# Side-chain replacements in a nanobody against osmotically inducible protein C

The target was bacterial osmotically inducible protein C: MMTQRITATWQSNMAFSSDIDGHTVVTDAPESIGGTNSGPSPKKLMMTSLAGCSGIDVAMILGKMRVEVDDFSIEVSGELSDGEPSVYTRMHLRYVFAGKNLPFEKLQRAVQLSQEKYCGVSIMYARIMDISWEIVVKE

The starting nanobody, numbered sequentially along its chain, was: EVKLVESGGGLVQPGGSLRLSCAASGSISSLIDMGWYRQTPGKQRDLVADILDSGSANYGDSVKGRFTISRDNTKNTVYLQMNSLKPEDTAVYYCYGLDLNIELYWGQGTQVTVSS

Backbone model:
């Protein structure tokens, strides 16, 4: 069992700064609710975490399968509930790969392994919301 | 511990055939990708063929139409049928496998020599 710790330190108003393994992340609120928009909204960072965690898995797996891509991005969209608090009820990931003659079945297998086995963020989120994904190949 | 053991290499005349086998042994229950790379002295390993657990196969350009890869998922064994062999196919052939824990395994290699 291992414990991880971060500290979010109040900066001013609604802004908090976290040092994560030597990297600084500032979260803030938009001006419409009293913030100064000095960093991303904390709730949207949930989508960033999902894309980043799965992206690391997919990049590693494709490397071991010897699949070379020219470019790779993950687009995440989230549906919000109507009530308060507003929560994500669904997230959808579009895995976008660019390259010539890409082996689609290997791309699909890499994404499947991330989503079903390796991406802890996706596994945790899937317990409380719908997670779906698709693959887009551009030449 | 997982080990990959190749067999079937040897000396063959141009135009001949060889069949390579590679069996995974140890505590591994399945491999998602298996295949063969080959290496000539002073060069990096080049893809010969690979095959997913689904049966989807890919081939290097220089071997398409001459080599056929297949696998038996129940035995964690991959086969490479090499037909119409050319001197350019002379190399050490390495089996590889990627398991469900994304661990990559290589065999020790088997020499294939195509010569008169």
């Amino acid at each position: 069992m291992m414990t991880q710790r971060i500290t979010a330190t109040w900066q001013s108003n609604m802004a908090f700064s976290s040092d994560i393994d030597g990297h600084t992340v500032v979260t803030d609120a938009p001006e419409s609710i009293g913030g100064t928009n000095s960093g991303p909204s904390p709730k949207k960072l949930m989508m960033t975490s999902l894309a980043g965690c799965s992206g690391i898995d997919v990049a590693m797996i494709l490397g071991k399968m010897r699949v070379e891509v020219d470019d790779f991005s993950i687009e995440v969209s989230g549906e919000l509930s109507d009530g308060e608090p507003s929560v994500y009820t669904r997230m959808h990931l579009r895995y976008v790969f660019a390259g010539k003659n890409l082996p689609f079945e290997k791309l699909q297998r890499a994404v499947q392994l991330s989503q079903e086995k390796y991406c802890g963020v996706s596994i945790m989120y899937a317990r409380i919301m719908d997670i779906s994904w698709e693959i887009v190949v551009k030449e | 511990e997982v080990k990959l053991v190749e067999s079937g290499g040897g000396l063959v005349q141009p135009g001949g055939s060889l069949r390579l086998s590679c069996a995974a042994s140890g505590s591994i229950s399945s491999l998602i990708d298996m295949g063969w790379y080959r290496q000539t002295p002073g060069k990096q390993r080049d893809l010969v063929a690979d095959i997913l657990d689904s049966g989807s196969a890919n081939y290097g350009d220089s071997v398409k139409g001459r080599f056929t890869i297949s696998r038996d998922n129940t035995k964690n064994t991959v086969y490479l049928q090499m037909n119409s062999l050319k001197p350019e196919d002379t190399a050490v052939y390495y089996c590889y496998g990627l398991d469900l824990n994304i661990e990559l395994y290589w065999g020790q290699g088997t020499q294939v020599t195509v010569s008169s």

The structures were predicted and the binding changes came from a computational model assessing their interfaces; neither was measured.

(1) D53E+N101W, in CDR2 and CDR3, was predicted to bind more weakly than the starting nanobody, which remained the parent sequence. One replacement lengthened an acidic side chain, and the other exchanged a small amide for a bulky indole. Neither nanobody could be placed reliably on the target, so no contacts explained the difference.

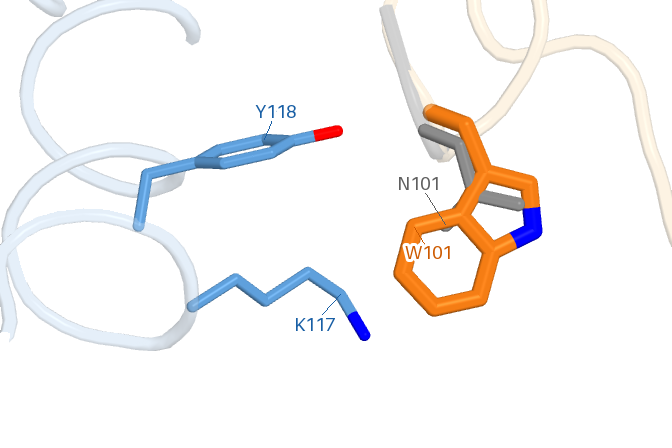
N101W near target K117 and Y118, with the old side chain in gray, the new one in orange and the target's residues in blue. Throughout, dashed lines are the polar contacts of just the one model drawn; the text goes by what most predictions agree on, which may be fewer bonds.

(2) The CDR3 pair L98I+I102R also weakened predicted binding and was discarded. The first replacement only moved a branch point, whereas the second put a positive charge on a hydrophobic position. Arginine was the more drastic change, but without a dependable complex the cause stayed open.

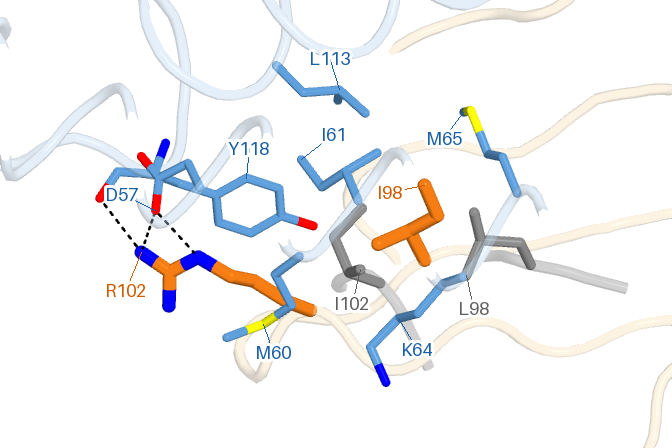
L98I+I102R with target residues including M60, I61, K64, M65 and Y118.

(3) With S56L in CDR2 and L100V in CDR3, the design was expected to bind more weakly than the starting sequence. A small hydroxyl side chain became larger and nonpolar, while an aliphatic one was shortened. The binding mode was still uncertain and offered no explanation.

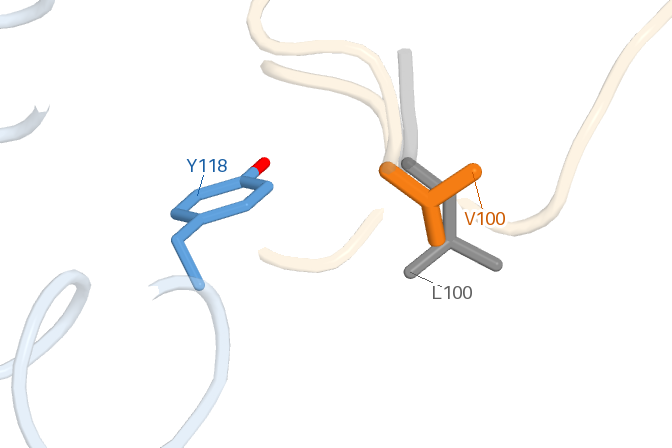
L100V beside target Y118, with the old binder laid onto the new pose.

(4) L100I+L104E, both in CDR3, was predicted to bind more tightly and became the parent sequence. A credible complex now emerged. Binder I100 rested against target L113 and K117 and made a backbone hydrogen bond to target Y118. Binder E104 lay along target K64 and formed a salt bridge with R66, in a target loop. A branched hydrocarbon plausibly suited the leucine and the aliphatic stem of the lysine, and an acid suited the basic patch, but the two contributions could not be separated.

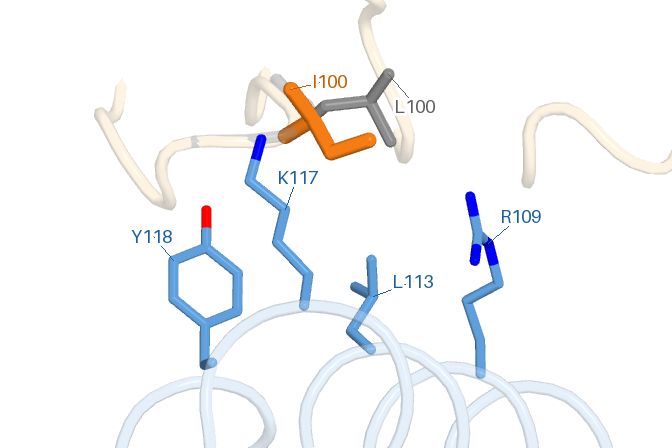
L100I among target R109, L113, K117 and Y118.

(5) Predicted binding weakened with I32L+I100K, and the parent sequence was retained. Binder I32, in CDR1, had only grazed target M65, R109 and L113, whereas I100 had sat directly against target L113 and K117. The new design had no well-defined placement. A lysine next to target K117 may have been repelled, although the CDR1 replacement could also have contributed.

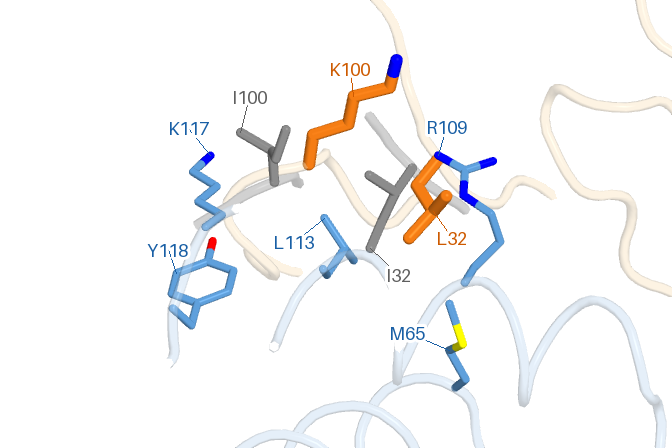
I32L+I100K with target M65, R109, L113, K117 and Y118.

(6) The CDR2 replacements S56A+N58D gave tighter predicted binding and were carried forward. Alanine leaned on target E105 as serine had done. At binder position 58, a glancing contact with target K106 became a salt bridge, while elsewhere binder N101 lost a backbone hydrogen bond to target Y118. The new charge pair, gained with almost no change in size, was the likelier source of the improvement, though it was not tested alone.

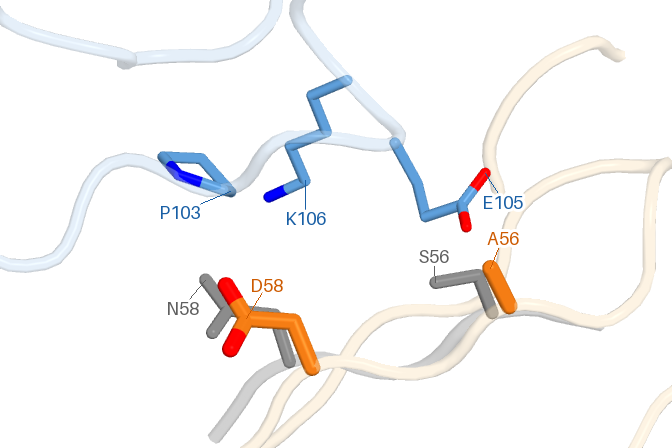
S56A+N58D beside target P103, E105 and K106.

(7) L52W+N101W was predicted to bind far more weakly than the new parent sequence. In the parent, L52 of CDR2 lay against target E105 and K106, and N101 of CDR3 hydrogen-bonded to target K117. With two tryptophans, no reliable complex was obtained. The large rings may have been hard to accommodate against these helical residues.

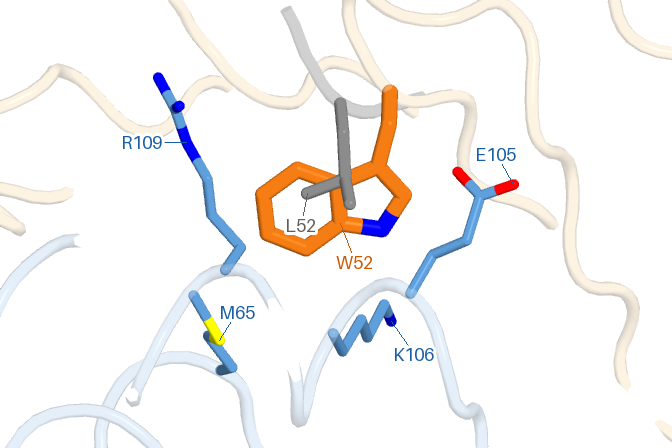
L52W among target M65, E105, K106 and R109.

(8) L98W+E104Y, within CDR3, likewise produced a large fall in predicted binding. Tryptophan kept the leucine's contacts with target K64 and M65, and tyrosine still touched target K64, but the salt bridge from position 104 to target R66 was gone. The surroundings shifted too: binder L47 and D50 engaged target R66 as binder Y37 left it, and binder I32 settled against target L113. Binder L52 lost its contact with target E105, and Y96 its hydrogen bond to the backbone of target K64. Both the missing charge and the added bulk could have been responsible.

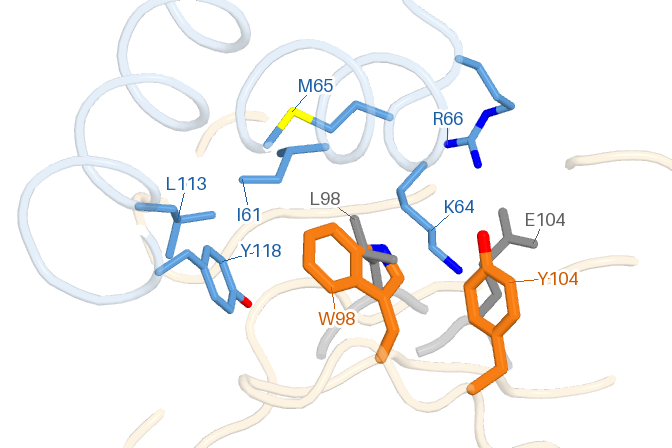
L98W+E104Y with target residues including I61, K64, M65 and R66.

(9) The design carrying L52I+D58L in CDR2 was expected to bind much more weakly, and its position on the target became uncertain. Leucine could not reproduce the salt bridge between binder D58 and target K106. Isoleucine, which branches closer to the backbone than leucine, may also have fitted less well against target E105 and K106.

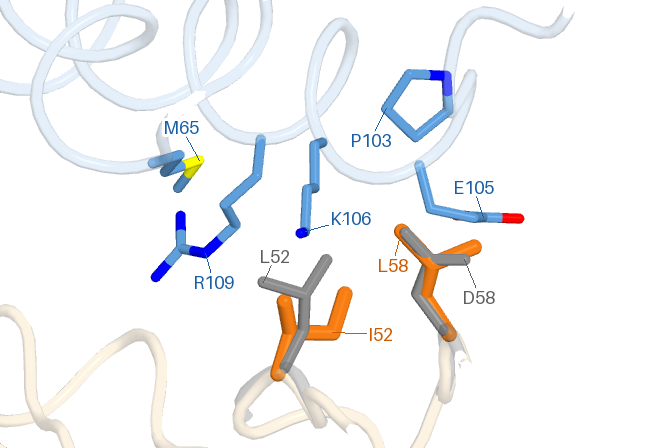
L52I+D58L near target E105, K106 and R109, with the variant laid onto the earlier design's pose.

(10) For L98R+N101V in CDR3, the prediction was far weaker binding, with no trustworthy complex. Binder L98 had covered target K64 and M65, so arginine would have brought a positive charge to an already basic area. Valine lacked the polar side chain that N101 had offered target K117. Either mismatch might account for the loss.

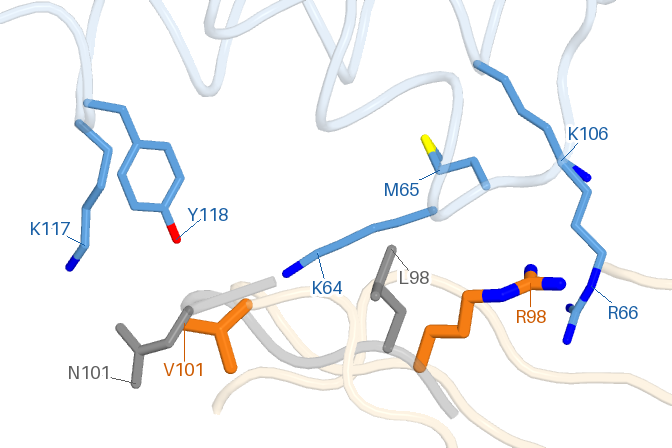
L98R+N101V with target residues including K64, M65, R66 and K117.

(11) D58R+I100K sharply weakened predicted binding. In the parent sequence, D58 of CDR2 paired with target K106, while I100 of CDR3 touched target L113 and made a backbone hydrogen bond to target Y118. The design could not be positioned with confidence. Repulsion was a reasonable inference, since both new cations were introduced near target lysines.

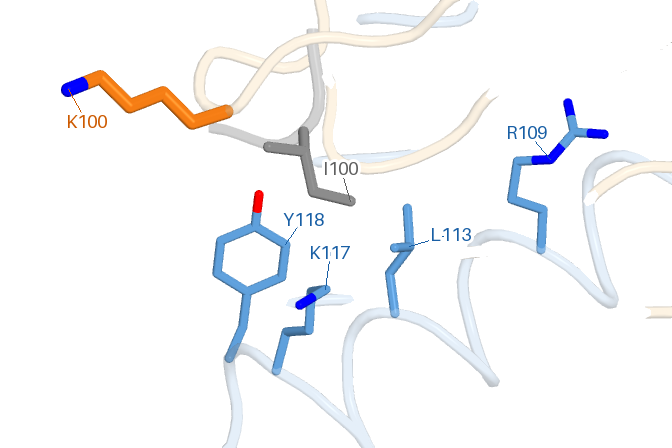
I100K among target R109, L113, K117 and Y118.

(12) L52Y+Y96E was also predicted to bind far more weakly, and no settled binding mode was found. The CDR2 replacement put an aromatic ring where leucine had fitted against target E105 and K106. The CDR3 replacement removed the tyrosine that hydrogen-bonded to the backbone of target K64. Glutamate, although opposite in charge to that region, may have been too short to substitute.

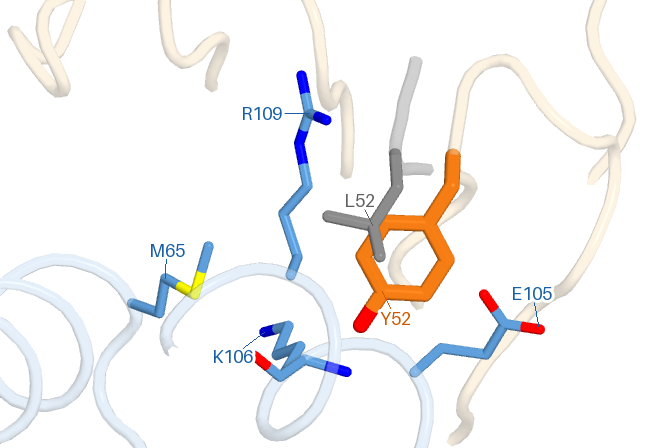
L52Y beside target M65, E105, K106 and R109.

(13) The adjacent CDR1 replacements I32Y+D33E led to much weaker predicted binding, leaving design 6 as the parent sequence. Both original residues were peripheral, with I32 brushing target M65, R109 and L113, and D33 scarcely reaching target K106. Enlarging them left no dependable complex, and such light contacts did not explain so large a loss.

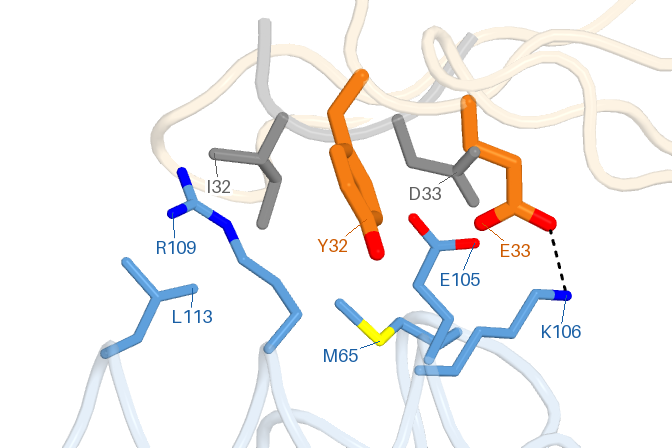
I32Y+D33E with target M65, E105, K106, R109 and L113.

(14) D33L+N101D was predicted to bind far more tightly and became the parent sequence. In CDR1, an aspartate that had hardly engaged target K106 gave way to a leucine resting on target M65. In CDR3, the hydrogen bond to target K117 became a salt bridge. Binder L52 also gained contact with target R109 and binder I102 made a backbone hydrogen bond to target K64, while binder L98 released target M65. Each replacement appeared to match its partner, nonpolar to methionine and acidic to lysine, but neither could be credited alone.

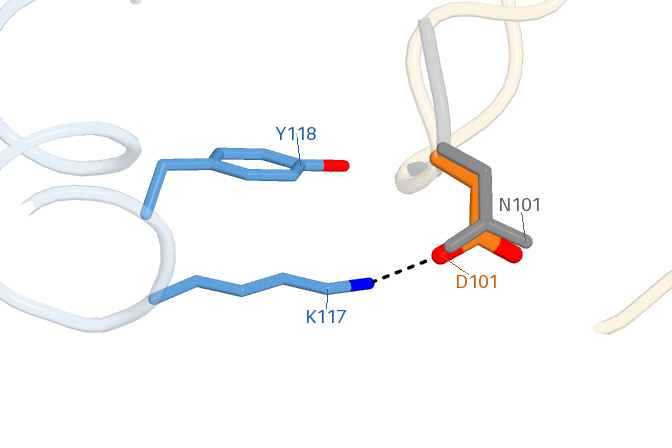
N101D beside target K117 and Y118.

(15) Relative to this parent, I100A+E104L in CDR3 was expected to bind more weakly and was set aside. Alanine preserved the backbone hydrogen bonds to target K117 and Y118. Leucine, however, lost the salt bridge to target R66 and only skimmed target K64, whose backbone no longer bonded to binder Y96. New contacts of binder L98 with target M65 and binder W106 with target R66 apparently did not compensate. These changes pointed to the lost glutamate, without excluding a cost from the smaller alanine.

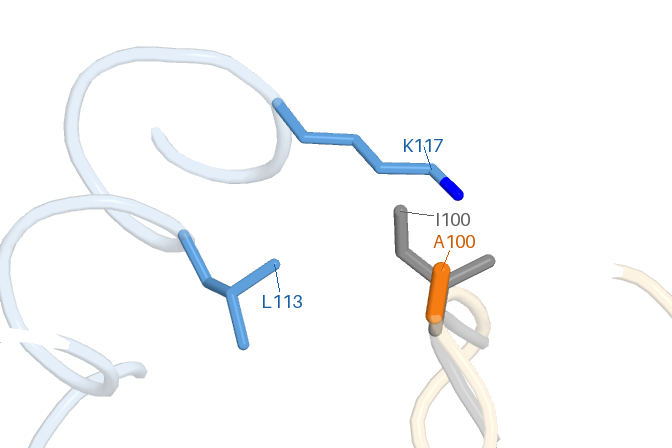
I100A near target L113 and K117.

(16) L33A+D101E, in CDR1 and CDR3, gave far weaker predicted binding and was not kept. Alanine made no persistent contact where leucine had met target M65, while glutamate retained the salt bridge to target K117. Binder I100 and I102 lost backbone hydrogen bonds to target K117 and K64, respectively, and binder L52 lost target R109, although binder L98, I100 and E104 gained contacts. The loss may have reflected missing nonpolar contact, displacement of CDR3 by the longer acid, or both.

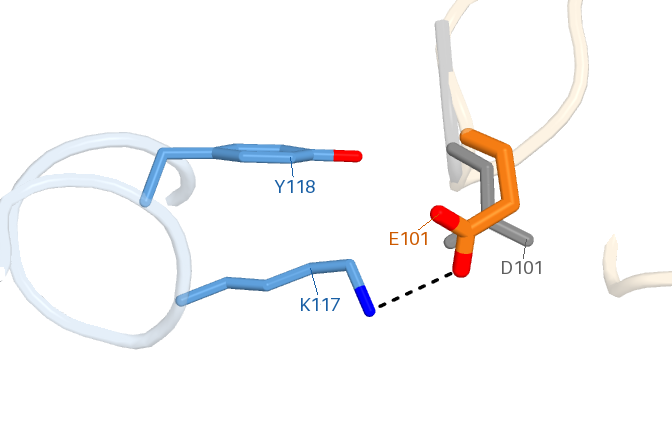
D101E beside target K117 and Y118.

Design 14 was the best overall and was predicted to bind far more tightly than the start, with moderate confidence in its modelled interface. It carried D33L+S56A+N58D+L100I+N101D+L104E: EVKLVESGGGLVQPGGSLRLSCAASGSISSLILMGWYRQTPGKQRDLVADILDSGAADYGDSVKGRFTISRDNTKNTVYLQMNSLKPEDTAVYYCYGLDIDIEEYWGQGTQVTVSS

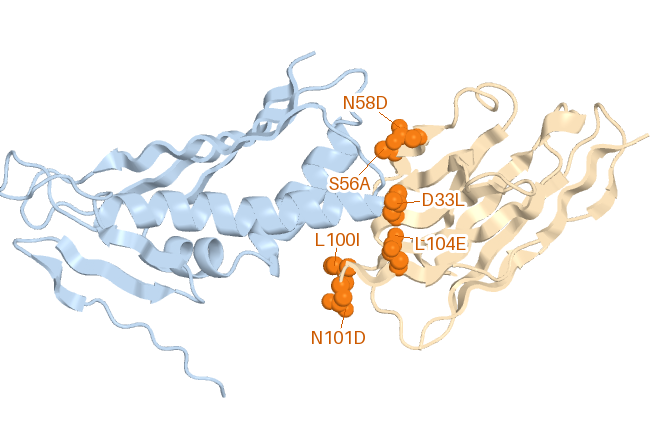
The whole final complex, with the target in pale blue, the binder in pale orange and side chains that differ from the start as orange spheres.

The predictions favored acidic side chains facing the target's basic residues: binder D50 and D58 at target K106, D53 at target R109, D101 at target K117, and E104 at target R66. Among these charge pairs, they favored medium-sized aliphatic groups, with binder L33 on target M65, L52 against target E105, K106 and R109, L98 on target K64, and I102 against target M60, I61, K64 and Y118. A small A56 sat beside target E105. Backbone hydrogen bonds from binder I100 and I102 anchored CDR3, while Y96 and framework Y37 supported target R66.

Because replacements always came in pairs, the preferences at single positions remained inferences. The predictions disfavored designs that added positive charge at binder positions 58, 98, 100 or 102, placed large aromatic rings at 32, 52, 98 or 101, or removed the acids at 58 or 104. Reach appeared to matter as well as charge, since the favored combination was a leucine long enough to meet target M65 and a short aspartate at target K117.